# Side-chain substitutions in a minibinder against a moss COX assembly protein

A phenylalanine, paired with a leucine just past a short loop, marks one end of the site on the target, a COX assembly mitochondrial protein from Bryopsida. From there, a largely nonpolar helical surface extends to an aspartate and a lysine. The binder is a 77-residue miniprotein.

Target sequence: MGIREDAAQSRMKKKVEEALRSKMKAQALKECDPLVAKFAECAKGRLFSVVWACRAQSKETNACLHRYTNDEAFEKYKKQYEEQALQKL

Starting binder sequence: SRHMRRAIRLAKQAVKKTSHKPMKTILEVDLNTLETLFSLVLKAKAKLPGGPAFLKYVRMFEDAADFAEPPVKFVLN

A model of the two together, with the target as the first chain:
């Protein structure tokens, strides 16, 4: 009884965290869309040269995405979720 | 090599699972480059490149693939 319920509770928490991370990643893409688009335009039609020719765009994109997907950003999503769950109780 | 075939299959999966159009474009460029490398390795019977340029390419692809749903992770041995 307890072990099975604890395992189900743990799977539910993990699914919630996966959903929050997916939400965070989607928001990061929205916030960084101009930079991702700039990188994509530079990369379009290239093969090996993308590594060199678009390096600046790649670095700018990764820096922007990291700003919105780091551990601190994720904690804000967790706090918001927990706050909403408490309001429903 | 067999690692290259696995990388191409995972890259195709990452492209399919990415809905953000600019990010999908980046992944498609990476897939085309990977397929081109594989074709050159087979044609010339050459070894997979192991230099800094190839590692930067792998890193760029891994970063983009992290935004697939679910994320696609590459492991090169």
């Amino acid at each position: 009884m307890g072990i099975r319920e604890d395992a189900a509770q743990s799977r539910m928490k993990k699914k919630v965290e996966e959903a929050l991370r997916s939400k965070m990643k989607a928001q990061a893409l929205k916030e960084c869309d101009p930079l991702v688009a700039k990188f994509a335009e530079c990369a379009k039609g290239r093969l090996f040269s993308v590594v060199w020719a678009c390096r600046a765009q790649s670095k700018e994109t990764n820096a922007c995405l990291h700003r919105y997907t780091n551990d601190e950003a994720f904690e804000k999503y967790k706090k918001q979720y927990e706050e909403q769950a408490l309001q429903k109780l | 090599s067999r690692h290259m075939r696995r990388a191409i299959r995972l890259a195709k999966q990452a492209v399919k699972k990415t809905s953000h159009k600019p990010m999908k474009t980046i992944l498609e460029v990476d897939l085309n480059t990977l397929e081109t490398l594989f074709s050159l390795v087979l044609k010339a019977k050459a070894k997979l490149p192991g230099g800094p340029a190839f590692l930067k390419y792998v890193r760029m692809f891994e970063d983009a693939a992290d935004f697939a749903e679910p994320p696609v992770k590459f492991v090169l041995n």

All structures and binding changes here come from computational assessment of predicted interfaces, not from measurement.

Initially, binder helix 2 runs along the target from V36 to F48, while helix 3 reaches target K25, F39, V50 and N62. Each variant is built on and compared with the running best, which begins as the starting design.

## 1. N32→I, T33→Y and K56→M

The binder is changed by N32→I, T33→Y and K56→M, and a large impairment of predicted binding follows. In helix 2 of the starting design, N32 grazes target L47, while T33 hydrogen-bonds to the L47 backbone and lies against target L47 and F48. Binder K56, in helix 3, contacts target V51 near the like-charged R55. The variant has no reliable pose, and no single substitution can be blamed.

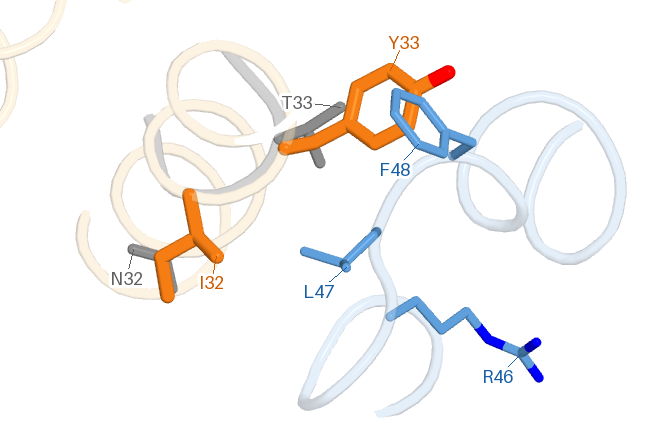
T33→Y and N32→I are laid onto the earlier pose near target R46, L47 and F48, with old side chains gray, new ones orange and target residues blue. Here and below, any dashes link polar atoms that lie close in one sampled model; the text counts only contacts that most of the models share.

## 2. M23→S

For the M23→S variant, the predicted verdict is a severely impaired binder. M23, early in binder helix 2, rests against target V36, and with serine the model cannot place the binder with confidence. A short hydroxyl side chain probably lacks the reach and nonpolar surface to cover the valine.

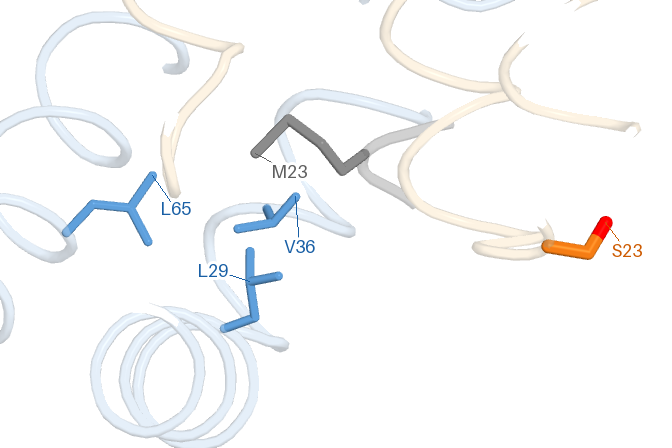
M23→S is overlaid on the earlier pose beside target L29, V36 and L65.

## 3. L37→R

With L37→R in place, predicted binding falls sharply. The leucine in binder helix 2 meets the ring of target F48, whereas the arginine variant yields no dependable complex. Arginine can pair with aromatic rings, but its long, charged side chain appears poorly suited to this nonpolar end of the site.

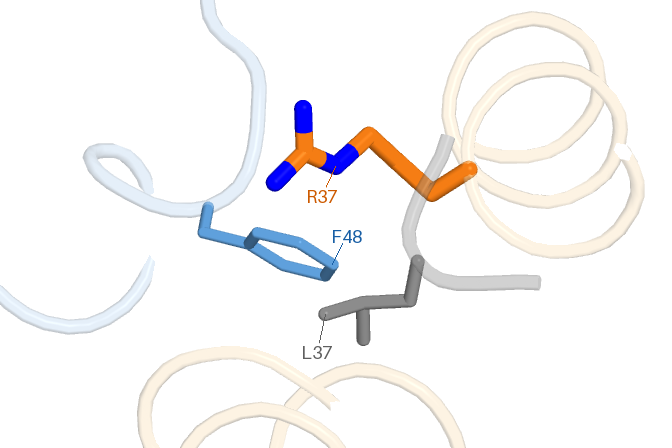
L37→R is shown with target F48.

## 4. H20→R

Substituting H20→R greatly impairs modelled binding. H20, in the binder loop before helix 2, hydrogen-bonds to target D33 while nestling against target L29 and V36. Arginine could in principle form a salt bridge with D33, yet no convincing pose emerges. The position may need a compact ring that fits among nonpolar neighbours while presenting a polar atom.

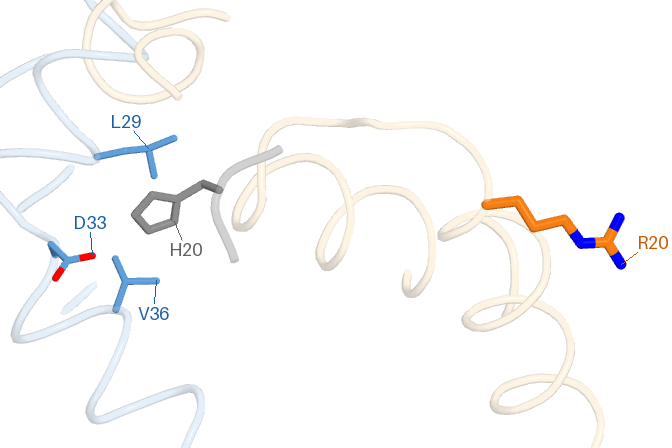
H20→R is superimposed on the earlier pose with target L29, D33 and V36.

## 5. D66→M

The D66→M variant is predicted to be an essentially equivalent binder. Both residues make the same backbone hydrogen bond from binder helix 3 to target K25. A main-chain interaction need not depend on the side chain, which plausibly explains why removing the charge matters so little. The running best keeps D66.

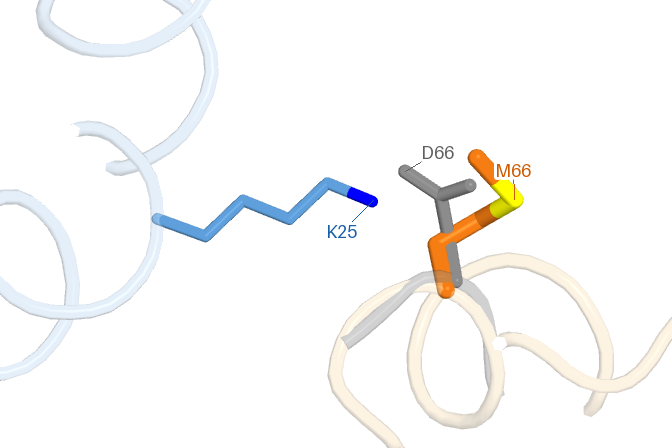
D66→M is shown beside target K25.

## 6. H20→M

With H20→M, computed binding drops steeply and the pose becomes uncertain. Methionine could offer nonpolar surface to target L29 and V36, but it cannot replace the histidine's hydrogen bond to target D33. Taken with the arginine result, this suggests that the binder loop needs histidine's combination of shape and polarity.

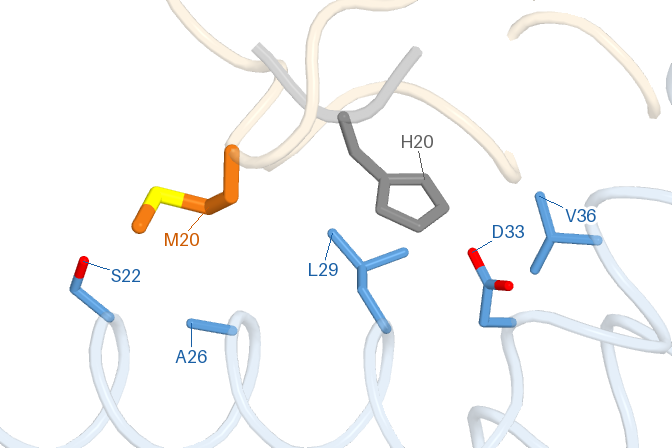
H20→M is placed on the earlier pose among target S22, A26, L29, D33 and V36.

## 7. P22→V, M23→L and I26→F

The binder receives P22→V, M23→L and I26→F, and predicted binding is heavily impaired. These helix 2 positions originally form a continuous patch: P22 on target V36 and A37, M23 on target V36, and I26 on target F39 and A40. Every replacement is hydrophobic, yet no trustworthy pose remains. Shape therefore seems to matter as well as hydrophobicity, although the substitutions cannot be judged separately.

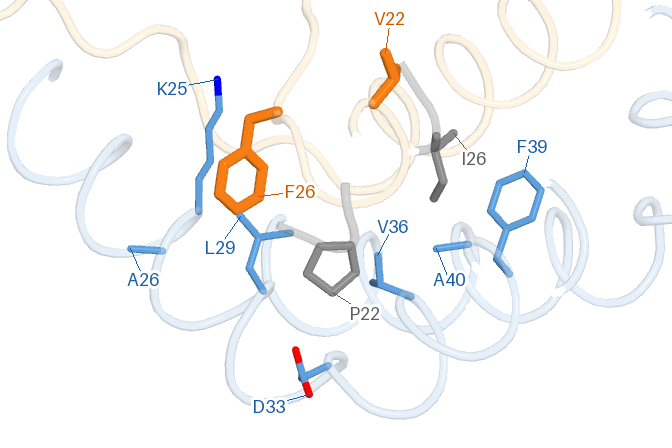
I26→F and P22→V are laid onto the earlier pose near target L29, D33, V36, F39 and A40.

## 8. T36→I, A53→S and Y57→F

The variant combining T36→I, A53→S and Y57→F is a much poorer binder by prediction. Binder T36, in helix 2, only brushes target L47, and A53 and Y57, in helix 3, only brush target V51. Such marginal contacts do not explain why the model loses confidence in the complex.

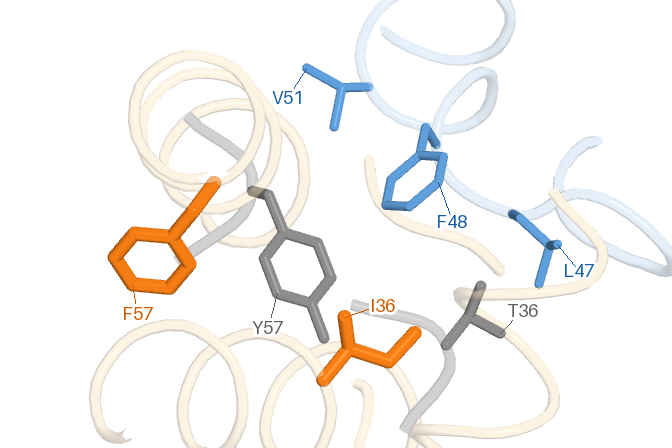
T36→I and Y57→F are overlaid on the earlier pose with target L47, F48 and V51.

## 9. M23→N

With M23→N in place, expected binding falls a long way, and no pose is well supported. Asparagine puts a polar amide where binder methionine covered target V36. The result echoes serine and strengthens the inference that this position needs a long, nonpolar side chain.

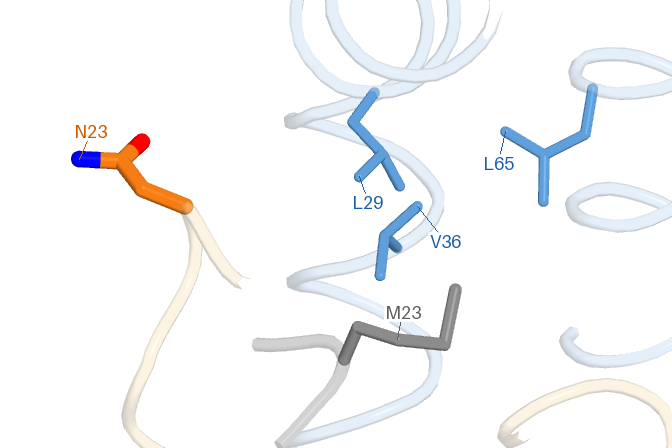
M23→N is superimposed on the earlier pose near target L29, V36 and L65.

## 10. P22→F, V29→W and Y57→L

Introducing P22→F, V29→W and Y57→L brings a large predicted impairment. In the running best, binder P22 contacts target V36 and A37, V29 sits mid-helix against target A43 and V50, and Y57 skims target V51. The variant cannot be positioned reliably. Large rings at either compact position could hold helix 2 off the surface, but no individual effect is isolated.

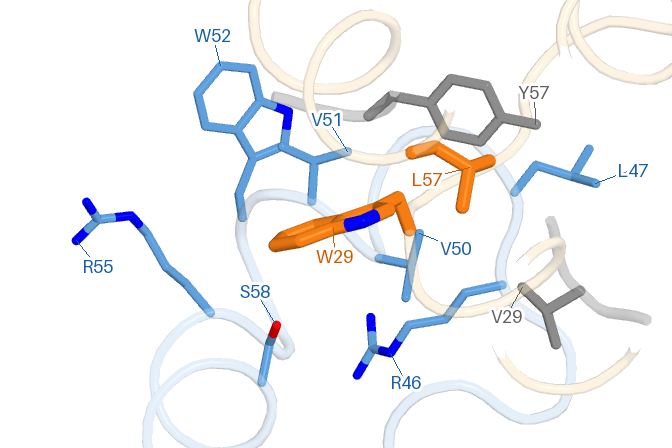
V29→W and Y57→L are placed on the earlier pose near target L47, V50, V51, W52 and R55.

## 11. I26→T

The I26→T variant is computed to bind far less well. Binder I26 lies against target F39 and A40, and the threonine version has no secure pose. Threonine retains the branching of isoleucine but is shorter and carries a hydroxyl, so it probably covers this nonpolar patch poorly.

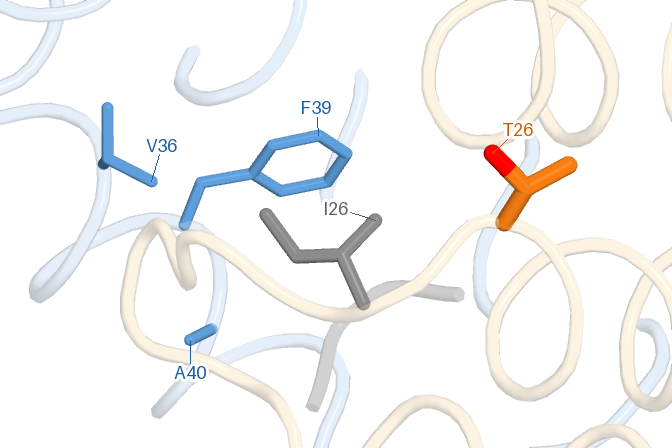
I26→T is overlaid on the earlier pose with target V36, F39 and A40.

## 12. I26→E

With I26→E, predicted binding declines drastically, and the binder's placement is unresolved. The isoleucine's partners, target F39 and A40, offer nothing to compensate a buried carboxylate. As with threonine, polarity appears costly at this binder position.

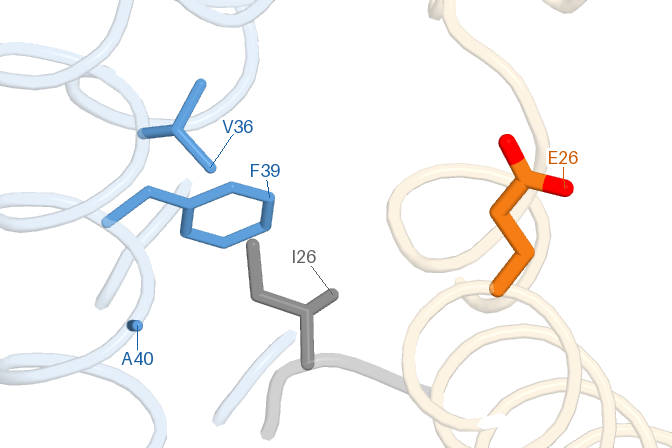
I26→E is laid onto the earlier pose beside target V36, F39 and A40.

## 13. T33→W

The binder is changed by T33→W, and a large enhancement of predicted binding follows. Tryptophan gives up the hydrogen bond to the backbone of target L47 but still lies against target L47 and F48, whose side chains suit a broad aromatic ring.

The pose also shifts. Binder F67, previously against target K25, L29, L65 and T69, now meets target F39 and V50. Binder M60 leaves target F39, and D66 loses its backbone bond to target K25. The like-charge pairing of binder K56 with target R55 disappears, while another arises between binder K17 and target K25. The gain may therefore owe as much to repositioning as to the ring itself. This variant becomes the running best.

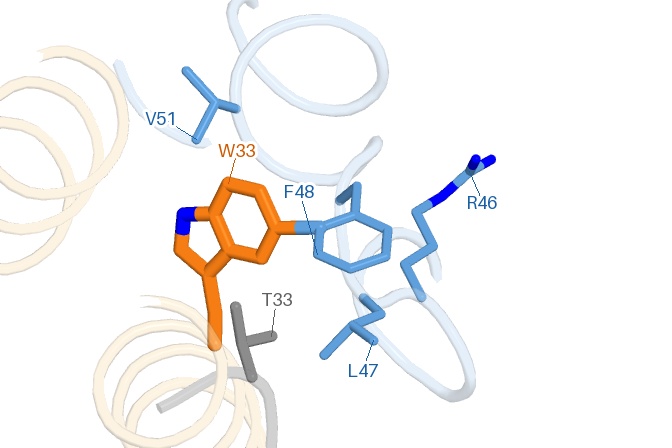
T33→W is shown with target R46, L47, F48 and V51.

## 14. F67→M

For F67→M, the modelled verdict is an impaired binder. In the shifted pose, F67 of binder helix 3 contacts target F39, V50, V51 and S58, whereas methionine keeps only the valines. Elsewhere, binder P22 loses target A37 and T25 loses target K44, although N77 gains a backbone hydrogen bond to target K25. Here the flexible chain seems to fill the hollow beside target F39 less well than the ring, and F67 is retained.

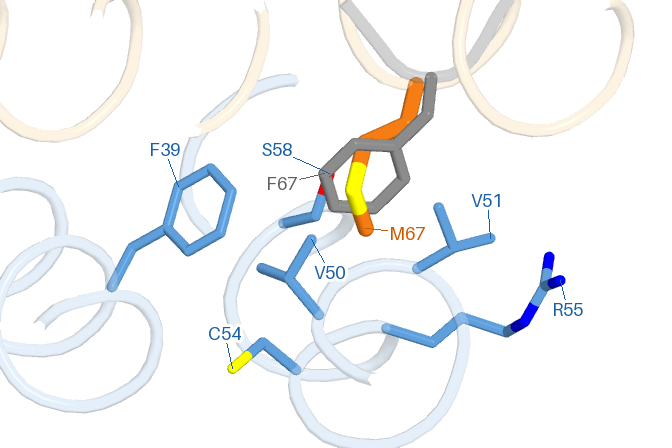
F67→M is shown among target F39, V50, V51, C54, R55 and S58.

## 15. W33→T, L37→G and P71→L

With W33→T, L37→G and P71→L in place, predicted binding rises. The restored threonine regains its hydrogen bond to the backbone of target L47 and keeps contact with target L47 and F48. Binder L37 has no stable partner in the preceding design, and glycine only grazes target F48. In helix 3, P71 merely skims target N62, whereas leucine reaches target F39.

Binder T36 also gains contact with target L47, and F74 gains a backbone bond to target K25, while P22 loses target A37. Added nonpolar cover on target F39 is a plausible benefit, but the contributions are not separable. All three substitutions pass into the running best, so tryptophan at position 33 proves dispensable in this setting.

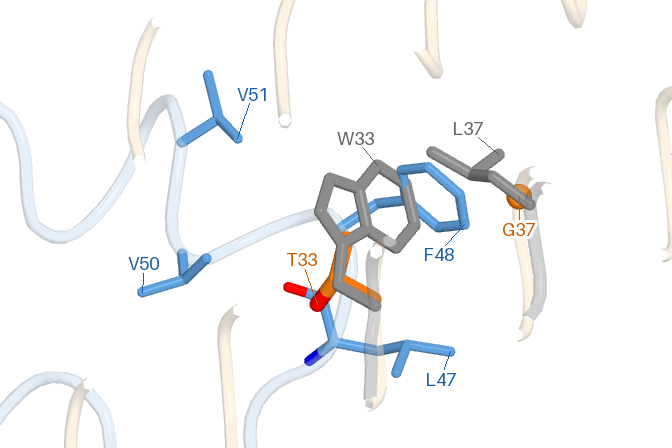
W33→T and L37→G are shown with target L47, F48, V50 and V51.

## 16. I26→Y, D30→M and V75→W

Adding I26→Y, D30→M and V75→W impairs predicted binding. In binder helix 2, tyrosine preserves the contacts with target F39 and A40, and methionine settles against target V50, which aspartate hardly reached. Near the binder's C terminus, tryptophan meets target L29, but the backbone bond from position 75 to target K25 is lost.

Binder N77 now bonds to that lysine, P22 regains target A37, and K17 moves away from target K25. Against this, binder T36 loses target F48 and F74 loses target A28. The bulkier residues may disturb neighbouring packing, though these mixed changes identify no single cause. The running best stands.

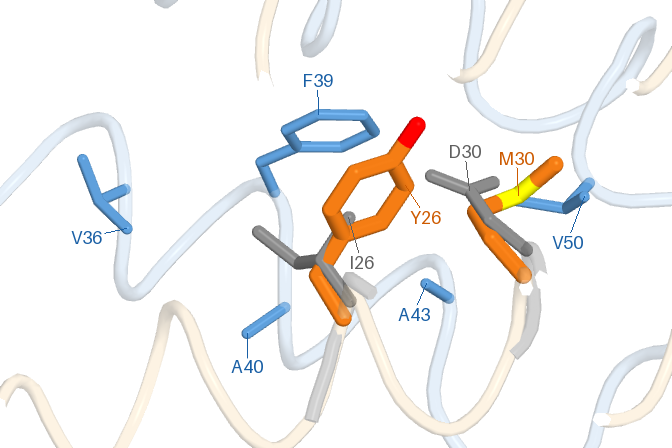
I26→Y and D30→M are shown with target V36, F39, A40, A43 and V50.

## 17. G37→D, F67→M and L76→M

The G37→D, F67→M and L76→M variant is predicted to bind about as well as the running best. Binder D37 contacts target F48 more fully than glycine does, and position 76 only brushes target K25 with either residue. Binder M67 loses target S58 but keeps target V50, V51 and, this time, F39. That retained contact may explain why methionine is tolerated here, although the accompanying substitutions could compensate. None is carried forward.

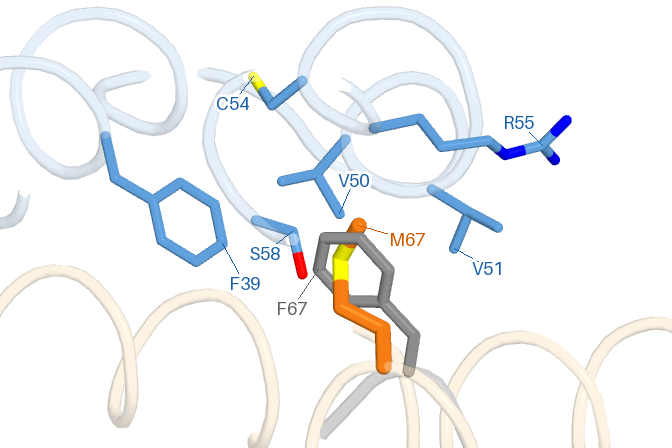
F67→M is shown beside target F39, V50, V51, C54, R55 and S58.

## What the predictions favor

The best design overall is variant 15, which is predicted to bind far better than the start and has a confidently modelled interface. With position 33 back to threonine, it differs from the start only by L37→G and P71→L.

Final binder sequence: SRHMRRAIRLAKQAVKKTSHKPMKTILEVDLNTLETGFSLVLKAKAKLPGGPAFLKYVRMFEDAADFAEPLVKFVLN

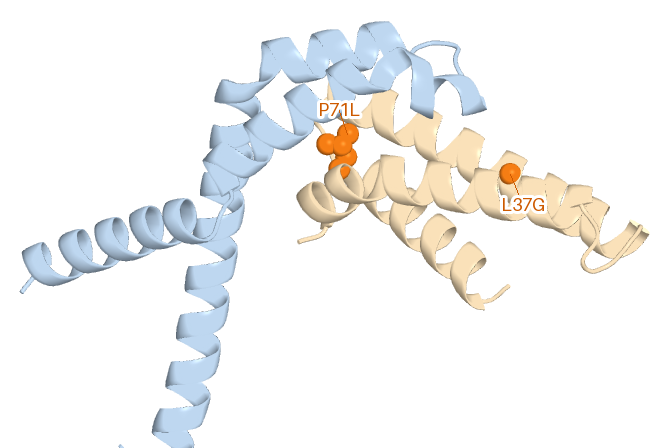
The final complex shows the target in pale blue and the binder in pale orange, with side chains that differ from the start as orange spheres.

The predictions favor histidine at binder position 20, bonded to target D33, followed by a closely fitted nonpolar stripe on helix 2. M23 covers target V36 alongside P22, I26 covers target F39 and A40, and V29 meets target A43 and V50. At target L47 and F48, binder position 33 can use either a hydrogen-bonding threonine or a broad tryptophan, depending on context, and position 37 needs no large side chain in the final pose.

On binder helix 3, the favored arrangement puts hydrophobic F67 and L71 against target F39, with F74 spanning target A28, L29, L65 and T69. The backbones of binder F74 and V75 hydrogen-bond to target K25.

The predictions disfavor replacing binder H20 with arginine or methionine, placing short polar or acidic residues at positions 23 and 26, and, in the starting pose, putting arginine at 37. They also caution against enlarging several side chains along helix 2 together, even when the replacements are hydrophobic.